# Minibinder replacements against a Uma2 family endonuclease

The target was a Uma2 family endonuclease from Actinomycetes, possibly a single domain of it.

Target sequence: MFTGPPDDWEIFQTAGVSVPTRSGLFIPDLVVIPRERIDRLPPEDEPAPIPMEYALLAVEITSKGNPGTDRKTKLRGYAHAEVPLYLLIDRFAEGEPTVMLYSEPAEGRYRHLLSVPFGEKIALPEPFDLILDTAEF

Starting binder: EDRRRDRIRRLREAFKRAMRELSRADASELLRDLSREMRVELSEEEFEDIAERAYIKLNIFLFLQPDATPEEILDFLYEMLLRQIREARREDQ

Structure prediction before any mutation:
């Protein structure tokens, strides 16, 4: 028998997430929302952006076309929205592909950055408290 | 009976492991099939870029949702590839 508590969060990949700045709407590659906030989401038949402050984690994976958007515009947007965690998978980082975890947003920027090259492990803090293994990136 | 329930449980776990072991080549093949269905032409470089991003995205999903059912994994994969094809077309336009 598989046992354990239900997941404390839900993952979305097509949800628009509103940013309180004039930048407008982001659609993260993945957005993670705590289960306790799911009831506050708009009804399915009334499409509206999810308020960014409901997001626990936003994930962006750079493409060849425009990696600067994820590194700059979205980084600032998520920080202004006070999204606790921003995970940037930068396939085209200078030097080598790099996984970057931004945390502790304040005054429009993240105060902490932890980064590892692809292939190494990176810790996600509370409430995840999990070690992400990037060996298969 | 108890033995039949055990066999079903083991089969489900084997299926979950196989879905988690989806290769980049498998993702690329699914992407090509979807591109044809949507009548969207992508260059080989675009195919590779999308497939690589999709594979990473799937790995993160499975890491965060270790209890995802096979149906949930398949739904996530299909939706993910559709989104990436649509985004690739918008960047080209």
């Amino acid at each position: 028998m598989f046992t354990g508590p239900p997941d404390d969060w839900e993952i979305f990949q097509t949800a628009g997430v509103s940013v309180p700045t004039r930048s407008g709407l982001f659609i993260p590659d993945l957005v993670v929302i705590p289960r306790e906030r799911i009831d506050r989401l708009p009804p399915e038949d009334e499409p509206a952006p999810i308020p960014m402050e409901y997001a626990l984690l936003a994930v962006e994976i750079t493409s060849k076309g425009n990696p600067g958007t994820d590194r700059k515009t979205k980084l600032r947007g998520y920080a202004h929205a006070e999204v606790p965690l921003y995970l940037l998978i930068d396939r085209f980082a200078e030097g080598e592909p790099t996984v970057m975890l931004y945390s502790e947003p304040a005054e429009g920027r993240y105060r902490h950055l932890l980064s590892v090259p692809f292939g190494e492990k990176i810790a996600l803090p509370e409430p995840f408290d999990l070690i992400l293994d990037t060996a298969e990136f | 009976e108890d033995r039949r329930r055990d066999r079903i449980r083991r089969l489900r776990e084997a299926f979950k492991r196989a879905m988690r072991e989806l290769s980049r080549a498998d993702a690329s093949e699914l992407l090509r099939d979807l591109s044809r269905e949507m009548r969207v032409e992508l260059s080989e470089e675009e195919f590779e870029d999308i497939a690589e991003r999709a594979y990473i995205k799937l790995n993160i999903f499975l890491f965060l949702q270790p209890d995802a059912t096979p149906e949930e994994i398949l739904d996530f994969l299909y939706e993910m590839l559709l989104r990436q094809i649509r985004e690739a077309r918008r960047e080209d336009q």

All structures and binding effects here are a model's predictions, not measurements.

## M19R/K57A/F63V

Applied to the starting binder, M19R/K57A/F63V was predicted to favor binding. In helix 3, binder Lys57 had hydrogen-bonded to target Gln13 and Asp29 while lying against Leu30 and Ile61, which alanine only grazed. Val63 kept target Leu130 and Leu132 but gave up the phenylalanine's reach to Leu124 and Ile131. Loop position 19 made no steady contact either way.

Smaller side chains may have let the helix seat better, though the contacts alone didn't explain the gain. This candidate became the parent, meaning the best design so far and the base for further replacements.

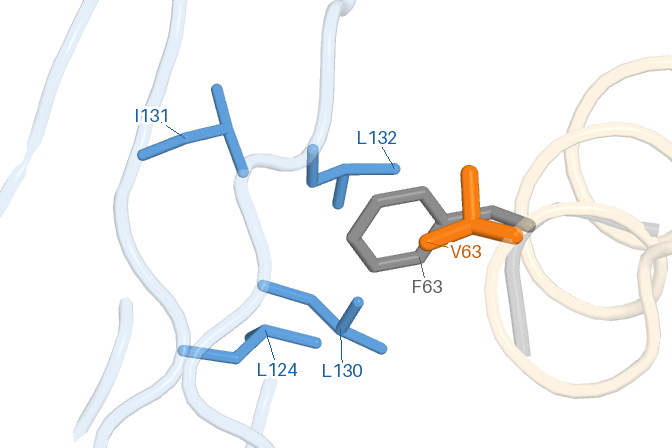
F63V beside target Leu124, Leu130, Ile131 and Leu132, with the old side chain gray, the new one orange and target residues blue. Dashes in these pictures mark polar contacts in a single prediction; a bond that most other predictions lack is treated as absent in the text.

## N59L/P66W/M80Y

So here's the deal with the N59L/P66W/M80Y variant: it was predicted to bind the target better. Binder Leu59 settled against target Glu136 and Phe137, which asparagine had only brushed. In the loop after helix 3, Trp66 extended the proline's contact with target Pro5 to Pro6 and Leu130. In helix 4, Tyr80 hydrogen-bonded to target Asp29 and, through backbone, to Gln13, both scarcely reached by methionine.

Extra nonpolar burial and a well-placed polar ring could each have helped. All three replacements were carried into the new parent.

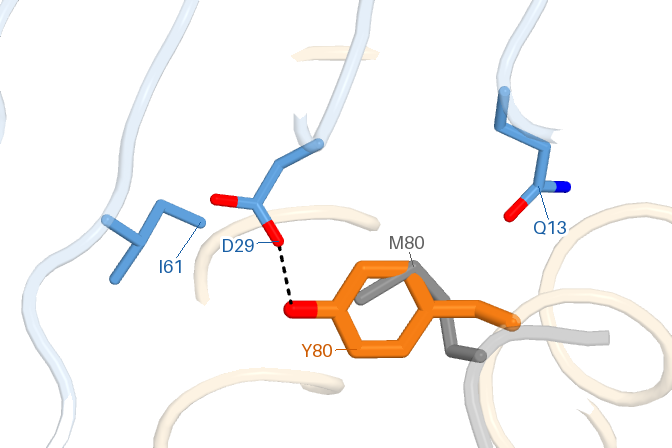
M80Y with target Gln13, Asp29 and Ile61.

## I60V/F76L/R83F

Modeling suggested that, upon I60V/F76L/R83F, the binder retained its affinity for the target. Binder Val60 held target Leu30 and Leu132 but lost Ile89 and Phe137. Leu76 still touched target Gln13, without the phenylalanine's backbone hydrogen bond or Leu30 contact. Phe83 traded arginine's hydrogen bonds for packing against target Thr14 and Ile27, perhaps offsetting those losses. The parent stayed.

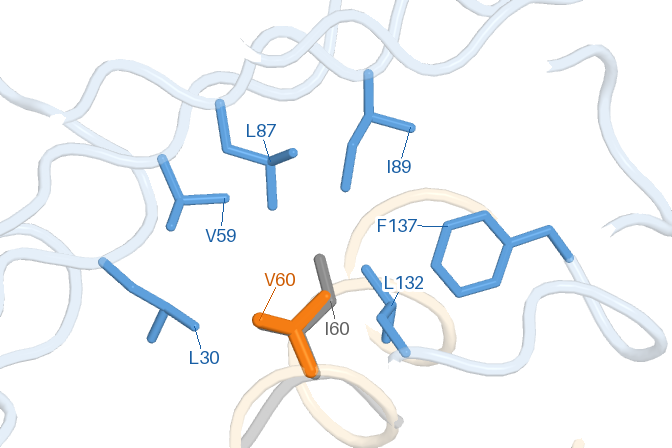
I60V among target Leu30, Val59, Leu87, Ile89, Leu132 and Phe137.

## Q65K/E79D/R83F

On the parent, Q65K/E79D/R83F came out binding-neutral in the prediction. Binder Lys65 reached target Pro5 and the Thr3 backbone, whereas glutamine had made only glancing contacts. Asp79, like the glutamate, hardly met target Gln13. Phe83 again swapped hydrogen bonds for target Thr14 and Ile27, suggesting that this edge accepted polar or nonpolar contact. Nothing was carried forward.

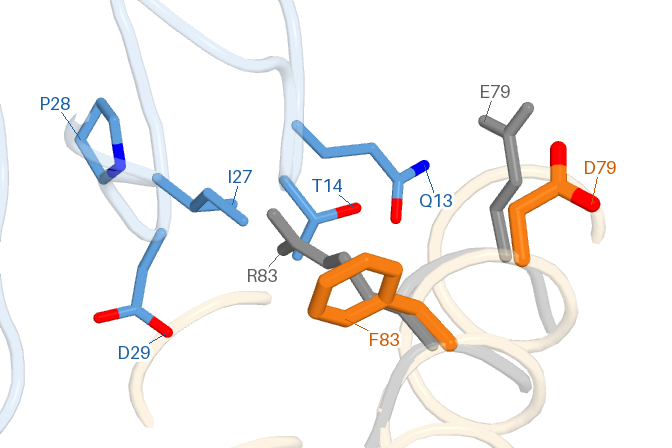
R83F and E79D near target Gln13, Thr14, Ile27, Pro28 and Asp29.

## R24P/I56V/F76L

Here's the deal with R24P/I56V/F76L: it was expected to bind worse than the parent. In helix 2, binder Pro24 lost arginine's hydrogen bonds to the backbone of target Glu136 and Phe137. Val56 kept target Ile61, Ile89 and Phe137 but no longer reached Arg91, while Leu76 traded target Leu30 for Phe2.

F76L had already appeared in a neutral candidate, so I'd suspect the shorter side chain at 56 or proline's tendency to disrupt helices.

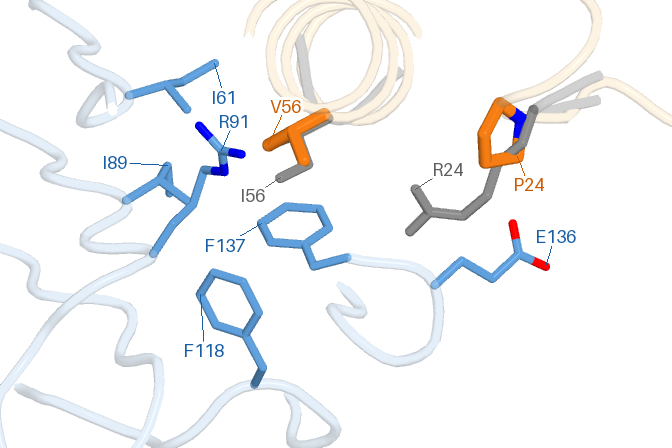
I56V and R24P with target Ile61, Ile89, Arg91, Phe118, Glu136 and Phe137.

## S43T/L82A/Q84N

Modeling suggested that, with S43T/L82A/Q84N, affinity held about steady. Binder positions 43, in a loop, and 82, in helix 4, had no lasting target contact before or after. Asn84 lost only the glutamine's faint touch on target Asp29. Such peripheral positions presumably had little to contribute, and the parent was kept.

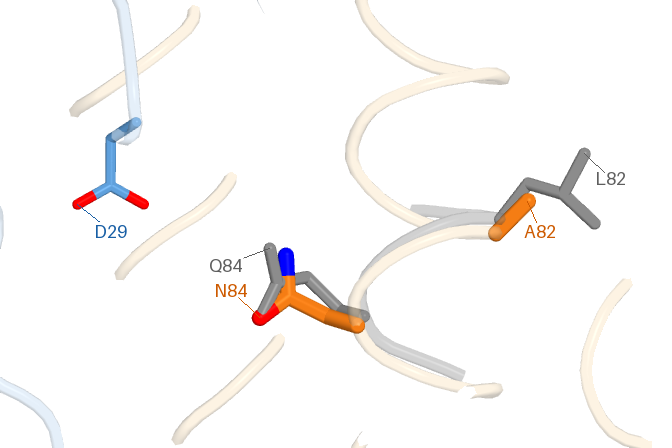
Q84N and L82A with target Asp29.

## R53F/D67Q/E79N

Applied to the parent, R53F/D67Q/E79N strongly disfavored predicted binding. Binder Phe53 met the same target residues as arginine, Ile61, Ser63 and Arg91, and even removed a close pairing of positive charges. Gln67 lost the aspartate's contact with target Pro6, and Asn79 remained marginal at target Gln13. These modest contact changes didn't account for so large a drop.

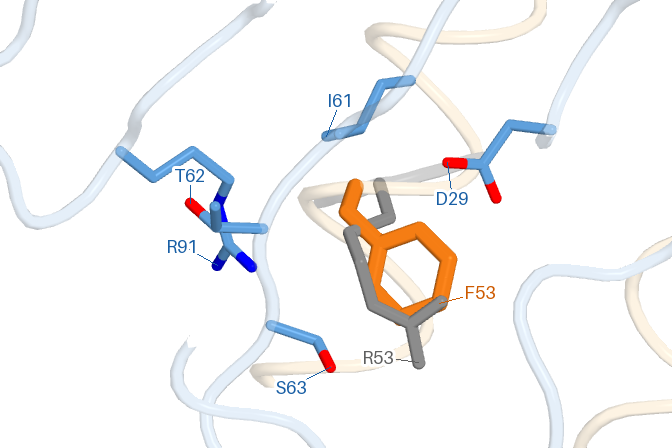
R53F beside target Asp29, Ile61, Thr62, Ser63 and Arg91.

## E45K/D49G/I56H

The deal with the E45K/D49G/I56H variant was much weaker predicted binding. On helix 3, binder Glu45 had formed a salt bridge with target Lys64, while Asp49 had paired with target Arg91 and hydrogen-bonded to the Lys64 backbone. Lysine and glycine kept none of this.

Binder His56 also let go of target Ile61 and Ile89, though it picked up Phe118. The candidate likely suffered both from removing acids opposite a basic patch and from putting a polar ring on a greasy surface.

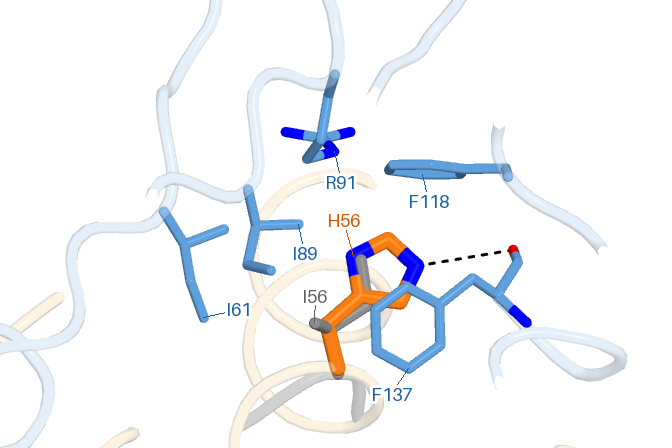
I56H among target Ile61, Ile89, Arg91, Phe118 and Phe137.

## R24E/E52T/R83E

Upon R24E/E52T/R83E, the modeled binder kept roughly the parent's affinity. Binder Glu24 lost the hydrogen bonds to the target's C-terminal backbone. Thr52 touched target Arg91 without the former salt bridge, and Glu83 rested against target Thr14 in place of arginine's bonds to Gln13 and Asp29. Those polar links looked dispensable, perhaps because water competes well for exposed partners. The parent stood.

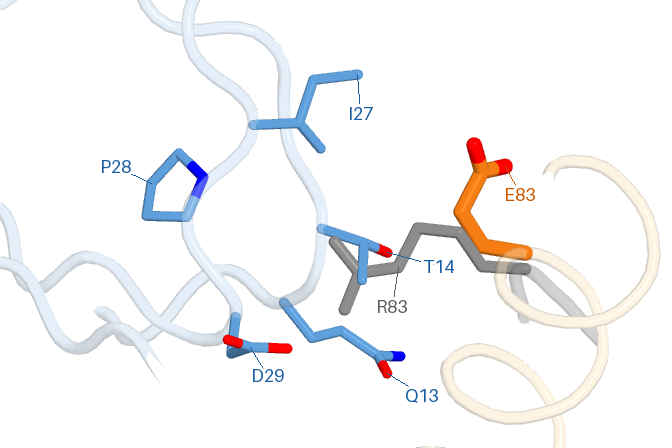
R83E near target Gln13, Thr14, Ile27, Pro28 and Asp29.

## I60Y/E79L/Y80T

Introduced into the parent, I60Y/E79L/Y80T was predicted to hurt binding badly. Binder Tyr60 left target Ile89 and Phe137 and reached Leu57, Val59, Leu87 and Leu124. Leu79 gained packing against target Gln13 and Thr14, while Thr80 hydrogen-bonded to Gln13 but lost Asp29.

Touching more residues didn't mean fitting better. A bulky ring with a hydroxyl may have suited that nonpolar pocket poorly, though losing binder Tyr80 could also have mattered.

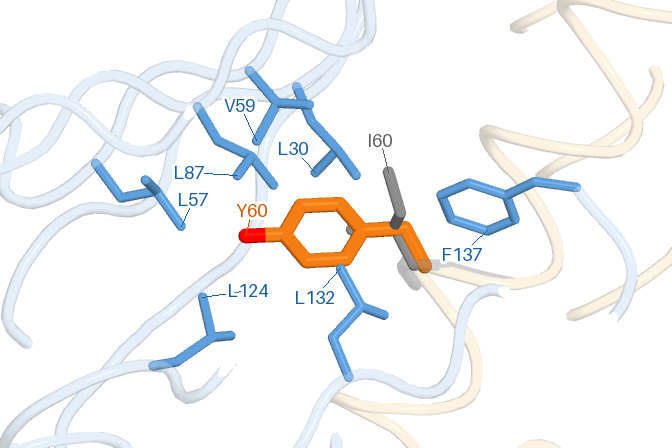
I60Y among target Leu30, Leu57, Val59, Leu87, Leu124, Leu132 and Phe137.

## E45P/I56A/L64K

So here's the deal with E45P/I56A/L64K: predicted binding was far worse, and the pose shifted. Binder Pro45 lost the salt bridge to target Lys64, and Ala56 only skimmed target Ile61 and Phe137.

At the end of helix 3, binder Leu64 had nestled against target Ile11, Leu57 and Phe128. Lysine abandoned the latter two and paired with target Asp7, close to the like-charged Arg35. That salt bridge apparently couldn't repay the combined losses.

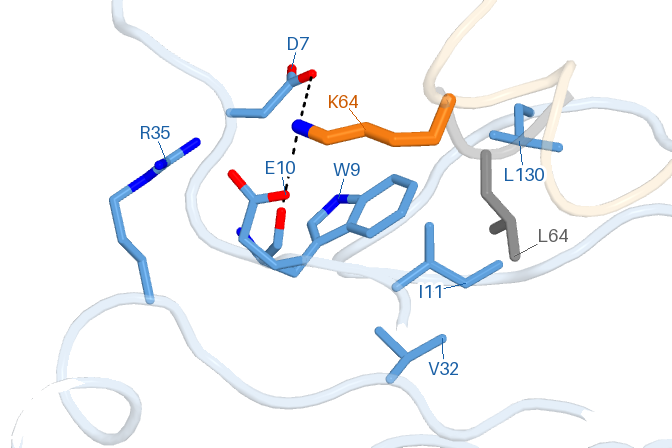
L64K with target Asp7, Trp9, Glu10, Ile11, Val32, Arg35 and Leu130.

## Y55K/W66G/Q84N

Modeling suggested that, upon Y55K/W66G/Q84N, the binder lost affinity. Binder Lys55 gained a hydrogen bond to the backbone of target Glu136, a residue tyrosine had hardly reached, and Asn84 again made no steady contact. Gly66 only brushed target Pro5, leaving Pro6 and Leu130 without the tryptophan. Aromatic rings stack well against prolines, so that loss seemed the likeliest cause.

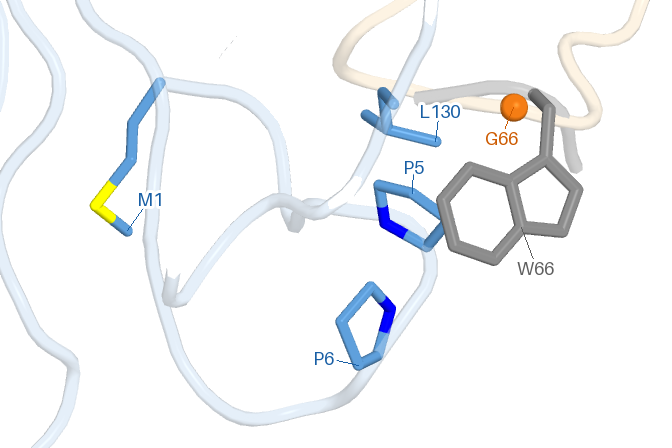
W66G near target Met1, Pro5, Pro6 and Leu130.

## E45D/A57E/W66S

Applied to the parent, E45D/A57E/W66S disfavored binding in the model. Binder Asp45 preserved the salt bridge to target Lys64, but Ser66 lost all of the tryptophan's contacts. Glu57 put a negative charge beside target Asp29, where alanine had been unobtrusive, and binder Tyr80 lost its hydrogen bond to that aspartate. Repulsion and lost loop packing were both plausible costs.

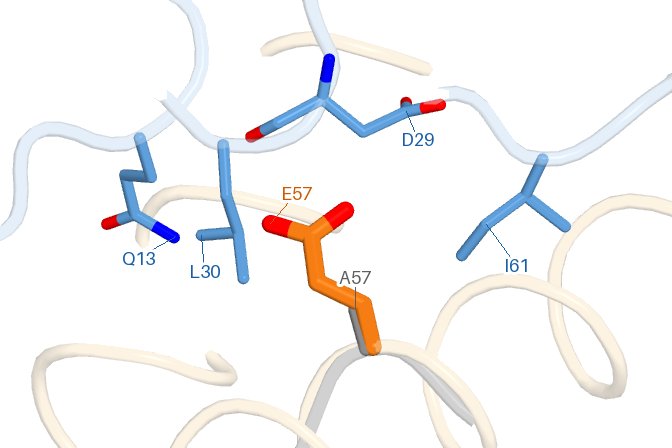
A57E beside target Gln13, Asp29, Leu30 and Ile61.

## R53D/F61N/W66F

Here's the deal with the R53D/F61N/W66F variant: it was computed to bind far worse. Binder Asp53 formed a salt bridge with target Arg91, but lost the Ser63 contact, and binder Glu52's bridge to Arg91 disappeared. Asn61 still met target Ile11, offering a polar group where phenylalanine had been.

Binder Phe66 made no steady contact, so aromatic character alone apparently couldn't stand in for tryptophan. Fixing the apparent charge mismatch at 53 didn't rescue this combination.

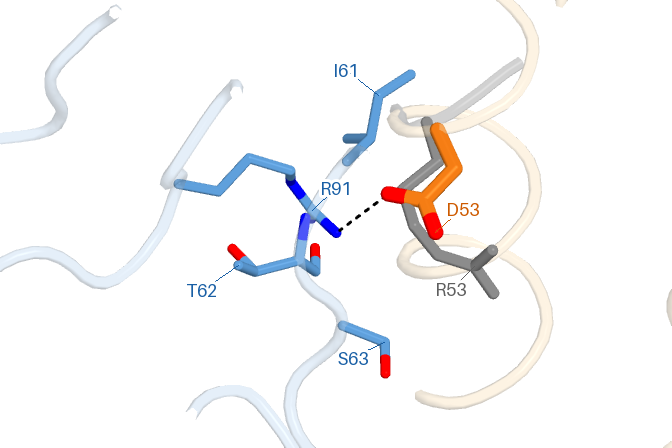
R53D with target Ile61, Thr62, Ser63 and Arg91.

## D49Y/R53Y/V63R

Modeling pointed to a loss of affinity upon D49Y/R53Y/V63R. Binder Tyr49 still lay against target Ser63 and Lys64 but gave up the Arg91 salt bridge and the backbone hydrogen bond. Tyr53 left target Ser63 and Arg91 and hydrogen-bonded to Asp29 and the Ile61 backbone.

Binder Arg63 added a bond to the backbone of target Ile131, while bringing charge near Leu130 and Leu132. The new hydrogen bonds seemingly didn't make up for the poorer charge matching.

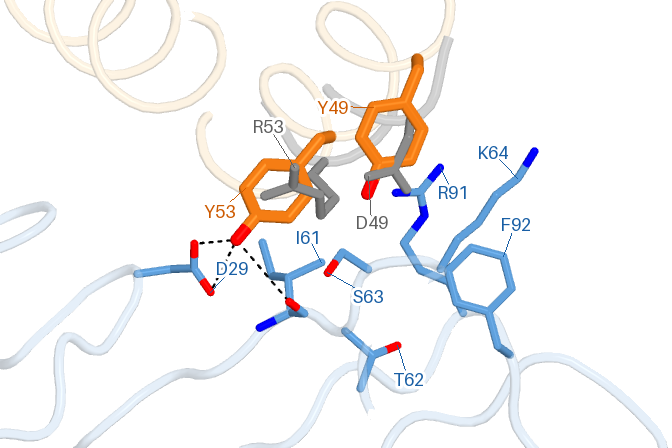
R53Y and D49Y near target Asp29, Ile61, Thr62, Ser63, Lys64, Arg91 and Phe92.

## V63A/W66G/F76L

On the parent, V63A/W66G/F76L was predicted to weaken binding. Binder Ala63 scarcely reached target Leu130 and Leu132, Gly66 had no steady contact, and Leu76 kept only target Gln13. Trimming 63 and 66 together left target Leu130 largely uncovered, which probably mattered more than the previously tolerated F76L.

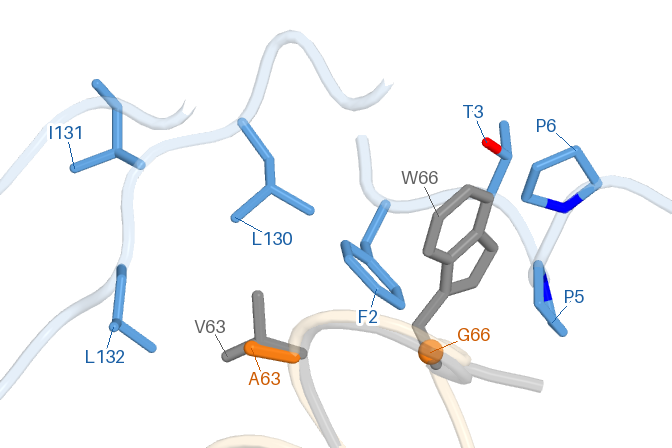
V63A and W66G with target Phe2, Thr3, Pro5, Pro6, Leu130, Ile131 and Leu132.

## I60Q/Y80N/Q84V

The deal with I60Q/Y80N/Q84V was far worse predicted binding, with no reliable placement on the target. That left no new contacts to interpret. In the parent, binder Ile60 had sat among nonpolar side chains, Tyr80 had bonded to target Gln13 and Asp29, and Gln84 had been peripheral. A polar amide at 60 and a lost ring at 80 were reasonable suspects.

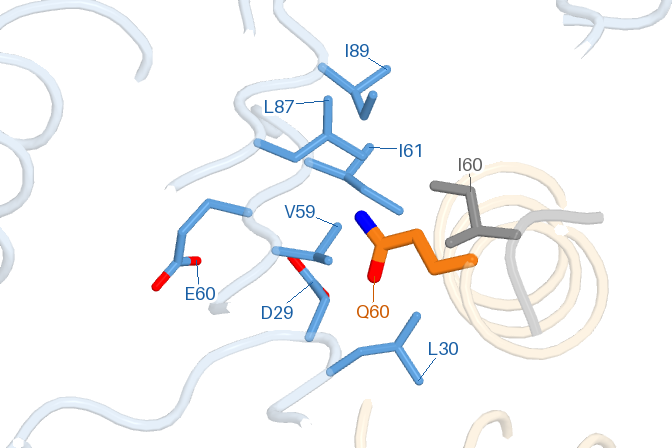
I60Q, laid onto the parent's pose, with target Asp29, Leu30, Val59, Glu60, Ile61, Leu87 and Ile89.

## R24E/E45G/D49V

Modeling suggested that, upon R24E/E45G/D49V, the binder lost a great deal of affinity. Binder Glu24 and Gly45 made no steady contact, and Val49 only grazed target Arg91, so both acids' salt bridges were gone. Because R24E had appeared in a neutral candidate, the changes opposite target Lys64 and Arg91 were the likelier cause.

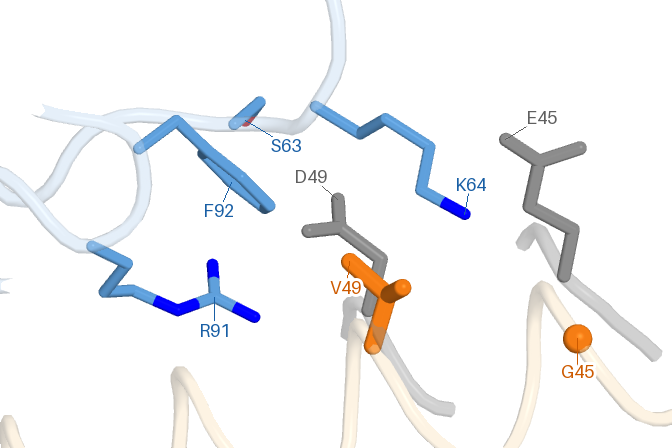
D49V and E45G near target Ser63, Lys64, Arg91 and Phe92.

## The resulting design

The best design overall combined M19R/K57A/F63V with N59L/P66W/M80Y. It was predicted to bind far better than the starting binder, with a confidently modeled interface.

Final binder: EDRRRDRIRRLREAFKRARRELSRADASELLRDLSREMRVELSEEEFEDIAERAYIALLIFLVLQWDATPEEILDFLYEYLLRQIREARREDQ

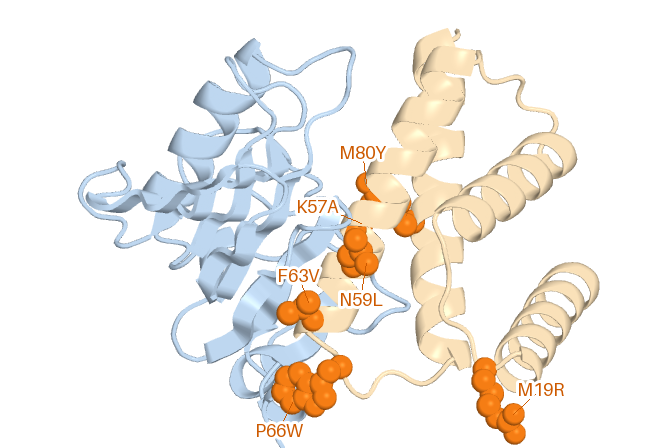
The final complex, with the target pale blue, the binder pale orange and side chains that differ from the start as orange spheres.

## What this target wants from a binder

Replacements always came in groups, so individual preferences remain inferences. The predictions favored a nonpolar face on binder helix 3: Ile56 and Ile60 against the target surface around Ile89 and Phe137, Leu59 beside Phe137, Val63 against Leu130 and Leu132, and Phe61 and Leu64 at Ile11. Valine was tolerated at binder position 60, and small, uncharged alanine suited 57.

Around that core, they favored binder acids at 45 and 49 facing target Lys64 and Arg91, Trp66 over target Pro5, Pro6 and Leu130, and Tyr80 at target Gln13 and Asp29. Binder Arg53 was worth keeping despite its positive neighbor, since every candidate replacing it fared worse. Binder positions 52, 76 and 83 were more forgiving, as was glutamate at 24.

The predictions argued against polar or charged groups in the nonpolar face, tyrosine at binder position 60, an acid at 57, shrinking 56, 66 or 80, and stripping the acids from 45 and 49.